# Reviewing a minibinder for an HPt domain-containing protein

The starting design is a 64-residue minibinder that lays two helices and their connecting loop against a mostly helical site on an HPt domain-containing protein from Parazoarcus communis.

Target: MQPSGMIEPVLDERLLAELYGILGEDLRGIVQQLLDQLPEQCHALHGAVAGGELLQVKKLAHSIKGGAGNLGAVALSAAAARLEMAAAGGDRAATGGLMEAVDSLAHLTEAALQRFLDERR

Starting binder: MSFFFFSLFREFRGSENGERRREREKRKLRELIKEFLLEALKFNPFDPDHVVRPLIQLFQIINQ

Co-folded model of the target and the binder:
Amino acid sequence: MQPSGMIEPVLDERLLAELYGILGEDLRGIVQQLLDQLPEQCHALHGAVAGGELLQVKKLAHSIKGGAGNLGAVALSAAAARLEMAAAGGDRAATGGLMEAVDSLAHLTEAALQRFLDERR
Amino acid sequence: MSFFFFSLFREFRGSENGERRREREKRKLRELIKEFLLEALKFNPFDPDHVVRPLIQLFQIINQ
Repeated sequence: MQPSGMIEPVLDERLLAELYGILGEDLRGIVQQLLDQLPEQCHALHGAVAGGELLQVKKLAHSIKGGAGNLGAVALSAAAARLEMAAAGGDRAATGGLMEAVDSLAHLTEAALQRFLDERR
Repeated sequence: MSFFFFSLFREFRGSENGERRREREKRKLRELIKEFLLEALKFNPFDPDHVVRPLIQLFQIINQ
């Protein structure tokens, strides 16, 4: 059975490999910081979506989009961008399903980044 | 064998200043990329195509 949720790749592994070649051990710390903060960001985002707080949804999704995108988590970044756009456009009804996509890709991203770090130990 | 090694040593001595300059520039870019990534996590993220990818490209040019 093929994975059905992967429109974009979970990681841009070429970007991460290039960053690792440049930064070495420093990249490990930066990736770990993303891994540490992402659950808190998703928890806050869930609350904002549930409360219909669209400005807060936009701000939190924007932050996830950028942090993820700069570390090559391109699928999560794209999902966060879609949630950000829905919130900015006032489309509260779309935010629930888009939040589910963000949450699912956050879990996949966490696993993929941990695997990336483990392979370079 | 000894004479061969002295020839190689003489040849490499002439390029050490260029290598030191390149290593200094790479250290500066490494710090800039690190600072950018940390800031992107803490505050307001920038599009990677506008900052981090150009910096990676510059590093690769210097490393060539």

All structures and binding effects here are predicted by computation, not measured.

The binder's first helix sets I33, L37, L38 and L41 against a hydrophobic surface that includes target L19, I22, L23, I30, L34 and L71. Binder K34 pairs with target D26, and loop residue P45 rests on target H62 and G66. From the second helix, I56 and F59 cover target I22, while R53 pairs with target D12. Each step is compared with the parent sequence, the best design so far.

## I33->Y + L37->E

The pair I33->Y + L37->E is predicted to underperform the parent sequence by a wide margin. In the parent's first helix, I33 touches target I22 and L23, and L37 lies against target L19, I30, N70 and L71. The variant has no reliable docked structure. Burying a carboxylate is probably costly and tyrosine may crowd its neighbours, but the effects cannot be separated.

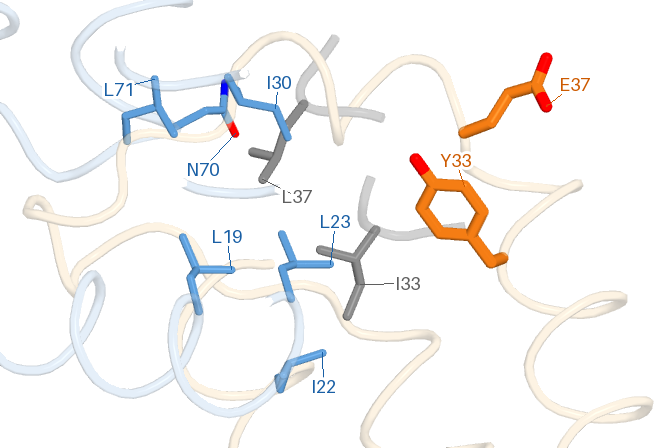
I33->Y + L37->E overlaid on the parent's pose, with old side chains gray, new ones orange, and target residues including I22, L23 and I30 blue. In every panel, a dashed line is a polar contact in that particular model; the description keeps to bonds found in a majority of the models.

## I56->V

I56->V is predicted to be about binding-neutral. The smaller second-helix side chain still meets target E18, L19 and I22, although binder R30 loses touch with target L23. Isoleucine's extra carbon seems dispensable, and the parent stays.

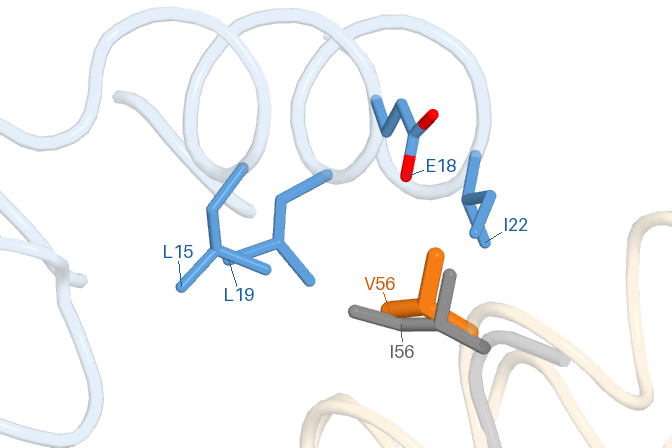
I56->V beside target L15, E18, L19 and I22.

## L37->Y + L41->I

L37->Y + L41->I likely makes a far looser binder, by prediction, and the complex cannot be modelled with confidence. Parent L41 sits among target I30, Q33, L34, G67 and L71, one helical turn from binder L37. A large ring and a side chain branched near the backbone may fit this surface less well than the leucines do.

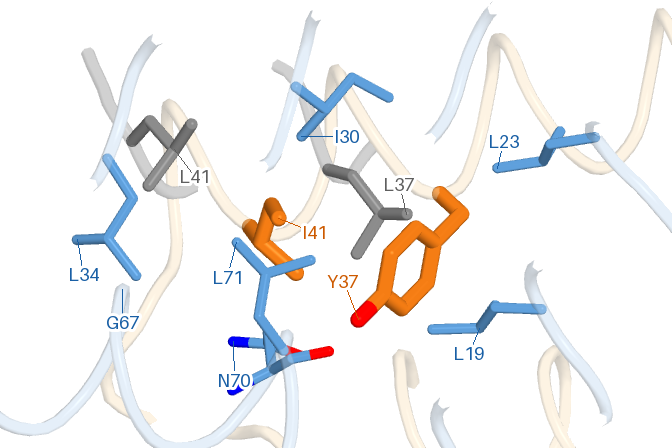
L37->Y + L41->I overlaid on the parent's pose near target L19, I30, L34 and L71.

## L41->K

If L41->K is built into the binder, the target is predicted to find it a far looser partner. No dependable placement emerges. This lone change implicates position 41 directly: lysine presumably brings a charge that is hard to accommodate where leucine nestles against target I30, L34 and L71.

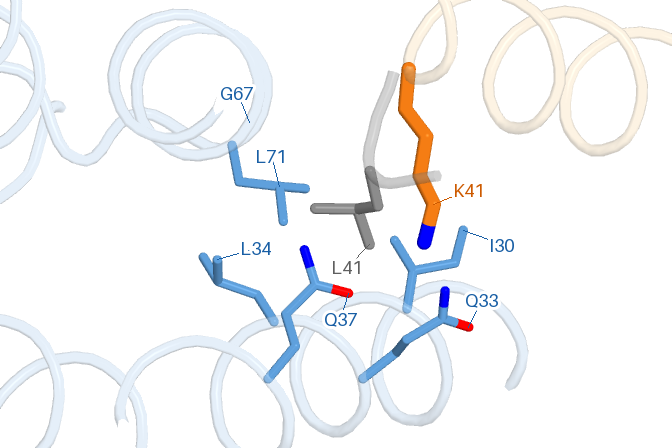
L41->K overlaid on the parent's pose among target I30, Q33, L34 and L71.

## K34->E + V52->F

With K34->E + V52->F in place, predicted engagement is much worse than the parent's, and the binding mode becomes uncertain. Glutamate replaces the first-helix lysine that pairs with target D26, inviting repulsion. On the second helix, V52 only grazes target L19 and N70, but phenylalanine may need more room than is available. Either could be responsible.

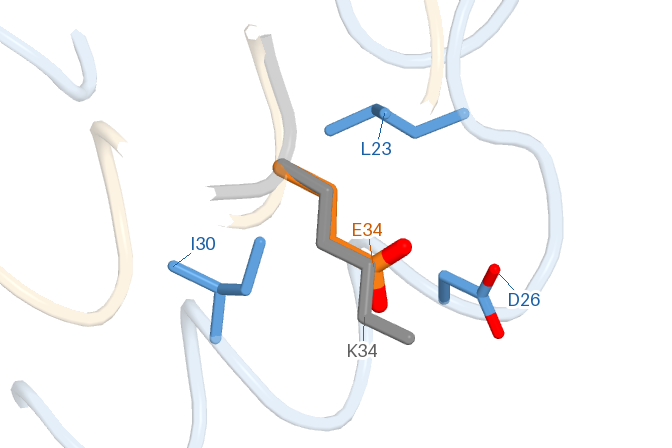
K34->E near target L23, D26 and I30.

## L37->I + F46->Y

L37->I + F46->Y underperforms the parent sequence in the prediction. Isoleucine keeps contact with target L19, I30 and L71 but gives up N70. In the loop, where F46 has no lasting contact, Y46 gains a backbone hydrogen bond to target N70. That bond may not offset a poorer fit at 37, though neither change is isolated.

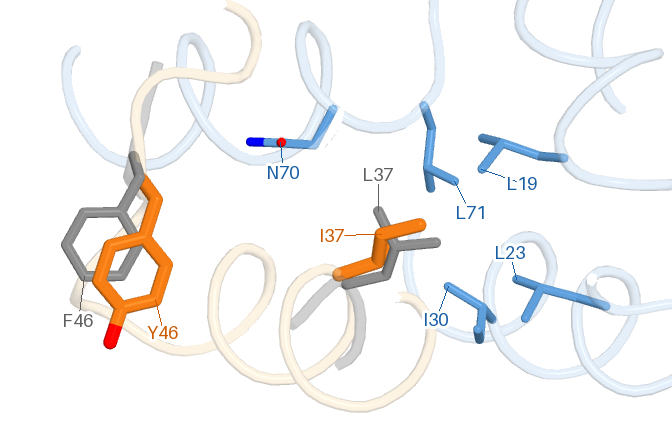
L37->I + F46->Y with target L19, I30, N70 and L71.

## R30->W

R30->W is a large predicted loss for binding. On the first helix, arginine lies along target I22 and L23 and hydrogen-bonds to the I22 backbone. The tryptophan variant yields no trustworthy arrangement, suggesting that a rigid ring cannot replace a flexible chain with a polar tip.

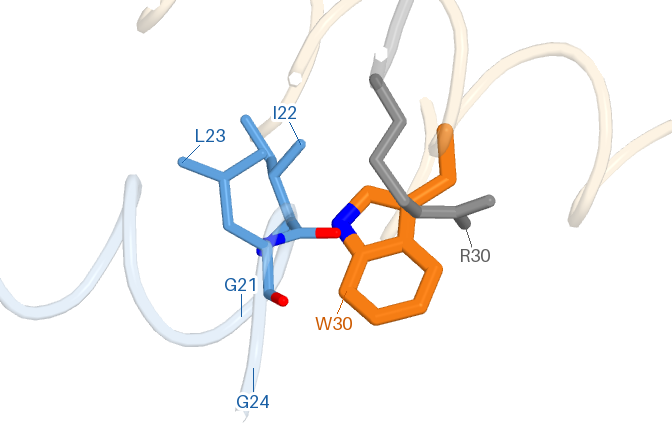
R30->W overlaid on the parent's pose by target I22, L23 and G24.

## R53->K

R53->K likely leaves the binder neither tighter nor looser in the model. This second-helix position trades its salt bridge with target D12 for packing against target L15. Lysine's long hydrocarbon stem may make up the difference, and the parent keeps arginine.

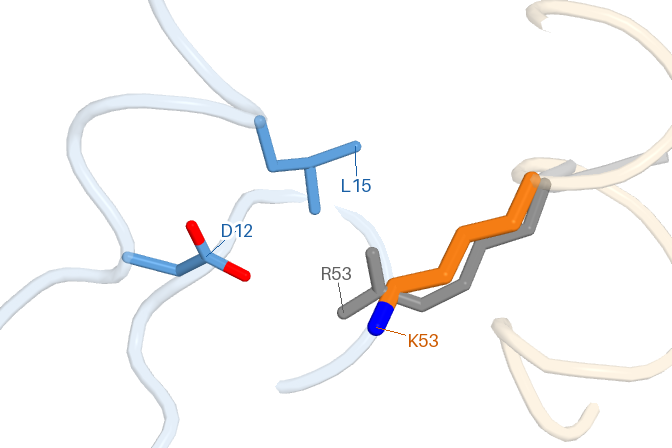
R53->K beside target D12 and L15.

## A40->N + V52->E

Given A40->N + V52->E, the target is expected to find the binder a much looser partner. Parent A40, on the first helix, rests against target N70, and V52 brushes the same residue. The variant has no convincing docked position. Larger polar groups may crowd this spot or be poorly hydrated there.

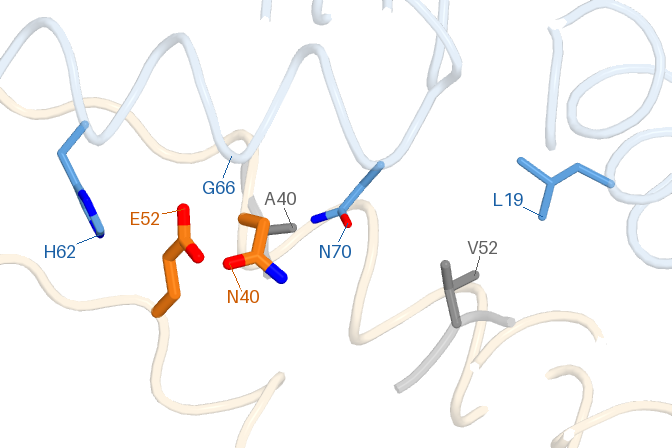
A40->N + V52->E near target L19, H62, G66 and N70.

## E25->I

With E25->I in place, the target is predicted to be engaged better than by the parent. Neither residue at this first-helix position makes a persistent target contact, so the interface does not explain the gain. An effect on the binder's own fold is possible. This variant becomes the parent sequence.

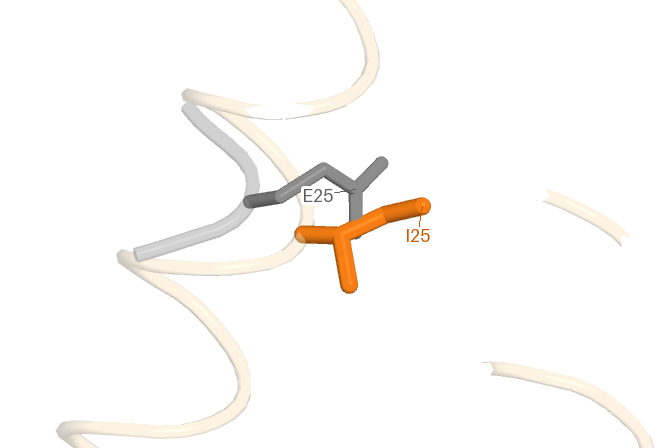
E25->I, with no target residue close enough to be drawn.

## L38->T + L41->S

L38->T + L41->S is computed to underperform the parent sequence heavily. Where L38 lies against target I30, threonine hardly reaches it. S41 only skims target Q33, giving up leucine's hydrophobic contacts and the backbone hydrogen bond to target Q37. Binder V52 also comes away from target N70. The small polar pair probably leaves the hydrophobic patch underfilled.

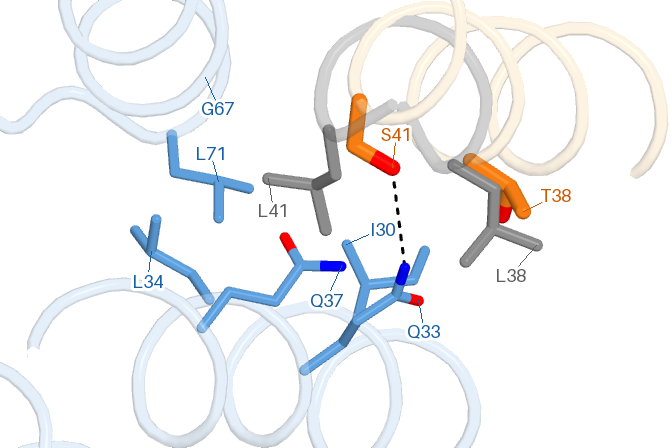
L38->T + L41->S facing target I30, Q33, L34 and Q37.

## D49->P + I56->V

D49->P + I56->V is a predicted gain for binding, and both changes carry forward. Loop residue 49 gives up a salt bridge with target K65, V56 retains target E18, L19 and I22, and binder R53 gains packing on target L15. Since I56->V alone was about neutral in an earlier parent, proline is the likelier contributor, perhaps by stiffening the loop.

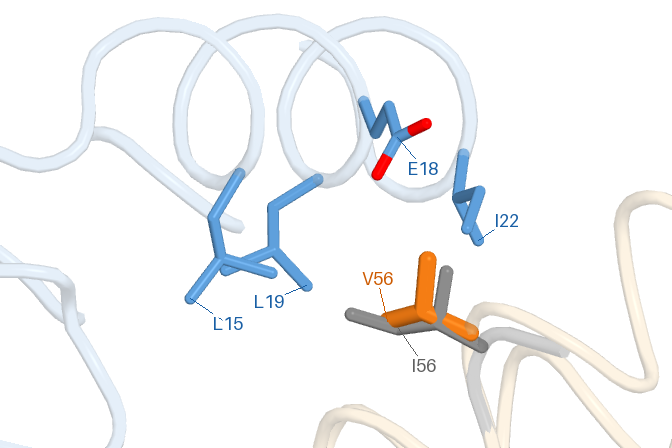
I56->V against target L15, E18, L19 and I22.

## P54->R

P54->R likely makes the binder looser than its parent, according to the prediction. Neither residue holds a target contact, yet binder F43 loses its packing against target K59, L60 and S63. Proline near the start of the second helix may help position the preceding loop.

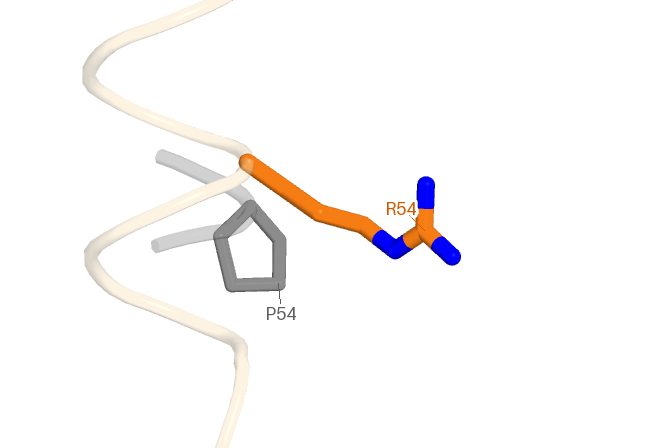
P54->R, with no target residue near enough to show.

## R53->S

If R53->S is introduced, the target is expected to find a looser partner. Parent R53 now both pairs with target D12 and leans on target L15, whereas serine loses the salt bridge and scarcely reaches L15. Together with the tolerated lysine, this suggests a need for a long, possibly also positive, side chain.

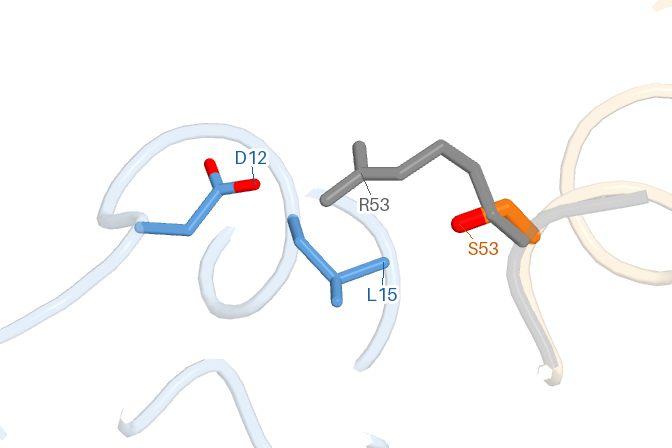
R53->S near target D12 and L15.

## N44->Q + F46->D

With N44->Q + F46->D in place, modelled engagement is worse than the parent's. In the loop, N44 lightly touches target H62 and S63, and glutamine only H62. F46 now rests on target K59, a contact aspartate drops. Binder F43 also leaves target K59 and L60, and binder D47 loses its backbone hydrogen bond to target H62. The loop appears to shift, through either change or both.

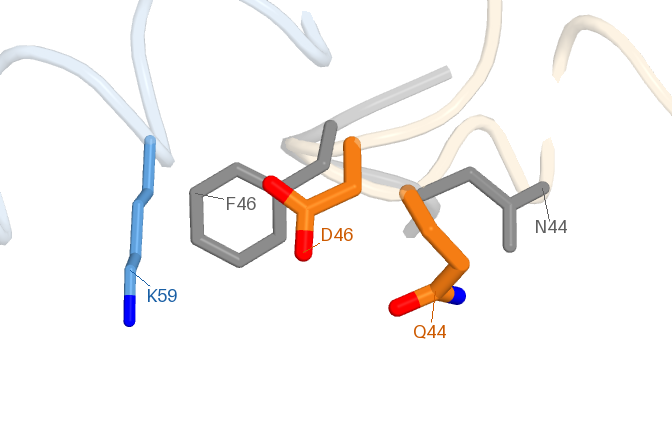
N44->Q + F46->D with target K59.

## N44->Q + V52->A

N44->Q + V52->A is predicted to fall far below the parent sequence. Local contacts look similar: Q44 skims target H62 and S63, and A52 keeps valine's packing and backbone hydrogen bond with target N70. Elsewhere, binder F36 gains contact with N70, but binder H50 loses its backbone bond there, and binder P45 and F46 leave target K59. A disturbed loop is plausible, though the contacts hardly account for so large a drop.

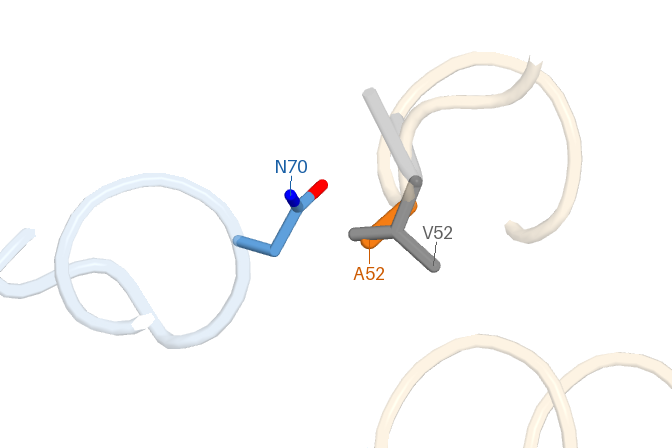
V52->A beside target N70.

## F46->D + V51->S

F46->D + V51->S is a computed gain for binding and becomes the parent sequence. D46 again gives up contact with target K59, while loop residue S51, like valine, just brushes target N70. Binder L41 regains packing on target L71. Polar residues may suit these loop positions, but neither earns the credit alone. Since F46->D fared worse alongside N44->Q, its companion change evidently matters.

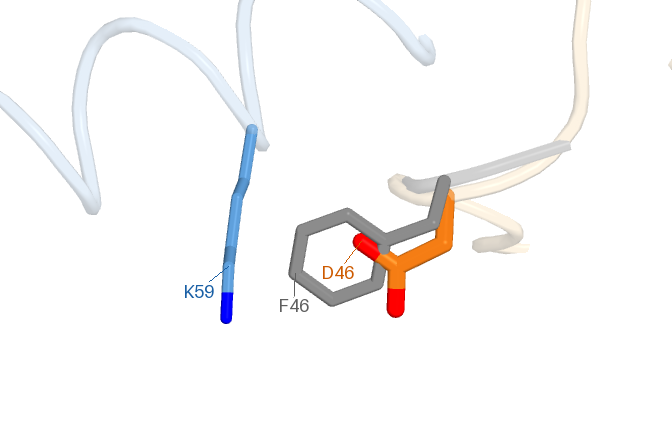
F46->D near target K59.

## N44->H + H50->R

N44->H + H50->R likely leaves predicted binding about as tight as the parent's. H44 makes the same glancing contact with target H62 and S63, and R50 preserves the hydrogen bond to target N70. That bond uses the backbone, which may explain the tolerance. Neither change is kept.

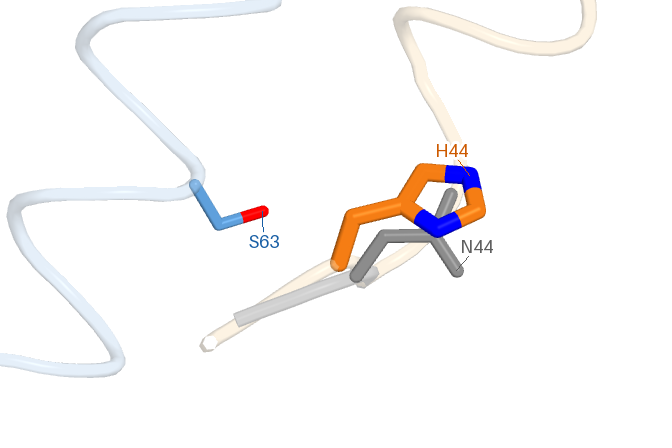
N44->H near target S63.

## The resulting design

The best design combines E25->I + F46->D + D49->P + V51->S + I56->V. It is predicted to bind far better than the start, with a confidently modelled interface.

Final binder: MSFFFFSLFREFRGSENGERRRERIKRKLRELIKEFLLEALKFNPDDPPHSVRPLVQLFQIINQ

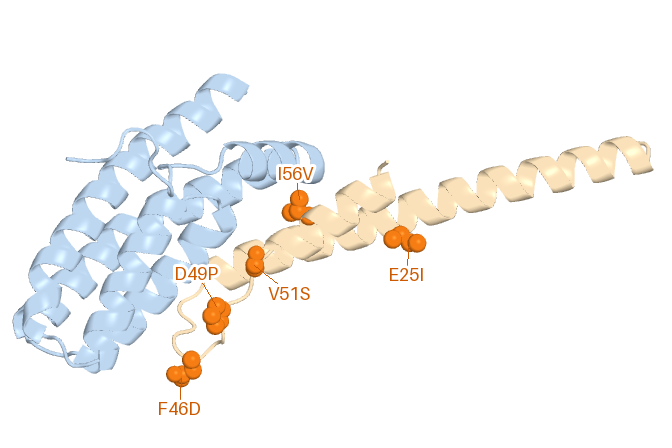
The final complex, with the target pale blue, the binder pale orange and side chains that differ from the start as orange spheres.

## What this target wants

The predictions favor a hydrophobic first-helix face: binder I33, L37, L38 and L41 covering target L19, I22, L23, I30, L34 and L71. Every variant altering these positions fares worse, although only L41->K is isolated. Around this face, they favor binder R30 at the target I22 backbone, K34 opposite target D26, and compact A40 and V52 at target N70.

On the second helix, they favor valine or isoleucine at 56, alongside F59 over target I22, and arginine or lysine at 53 near target D12 and L15. The favored loop sets binder F43 against target K59, L60 and S63 and makes backbone hydrogen bonds to target H62 and N70. It comes with binder D46, P49, S51 and P54, while I25 helps without any steady target contact.

The predictions argue against charged or small polar residues in the hydrophobic face, tryptophan at binder position 30, serine at 53 and arginine at 54. Glutamine at 44 and replacements for V52 also warrant caution, although both appear only in paired changes.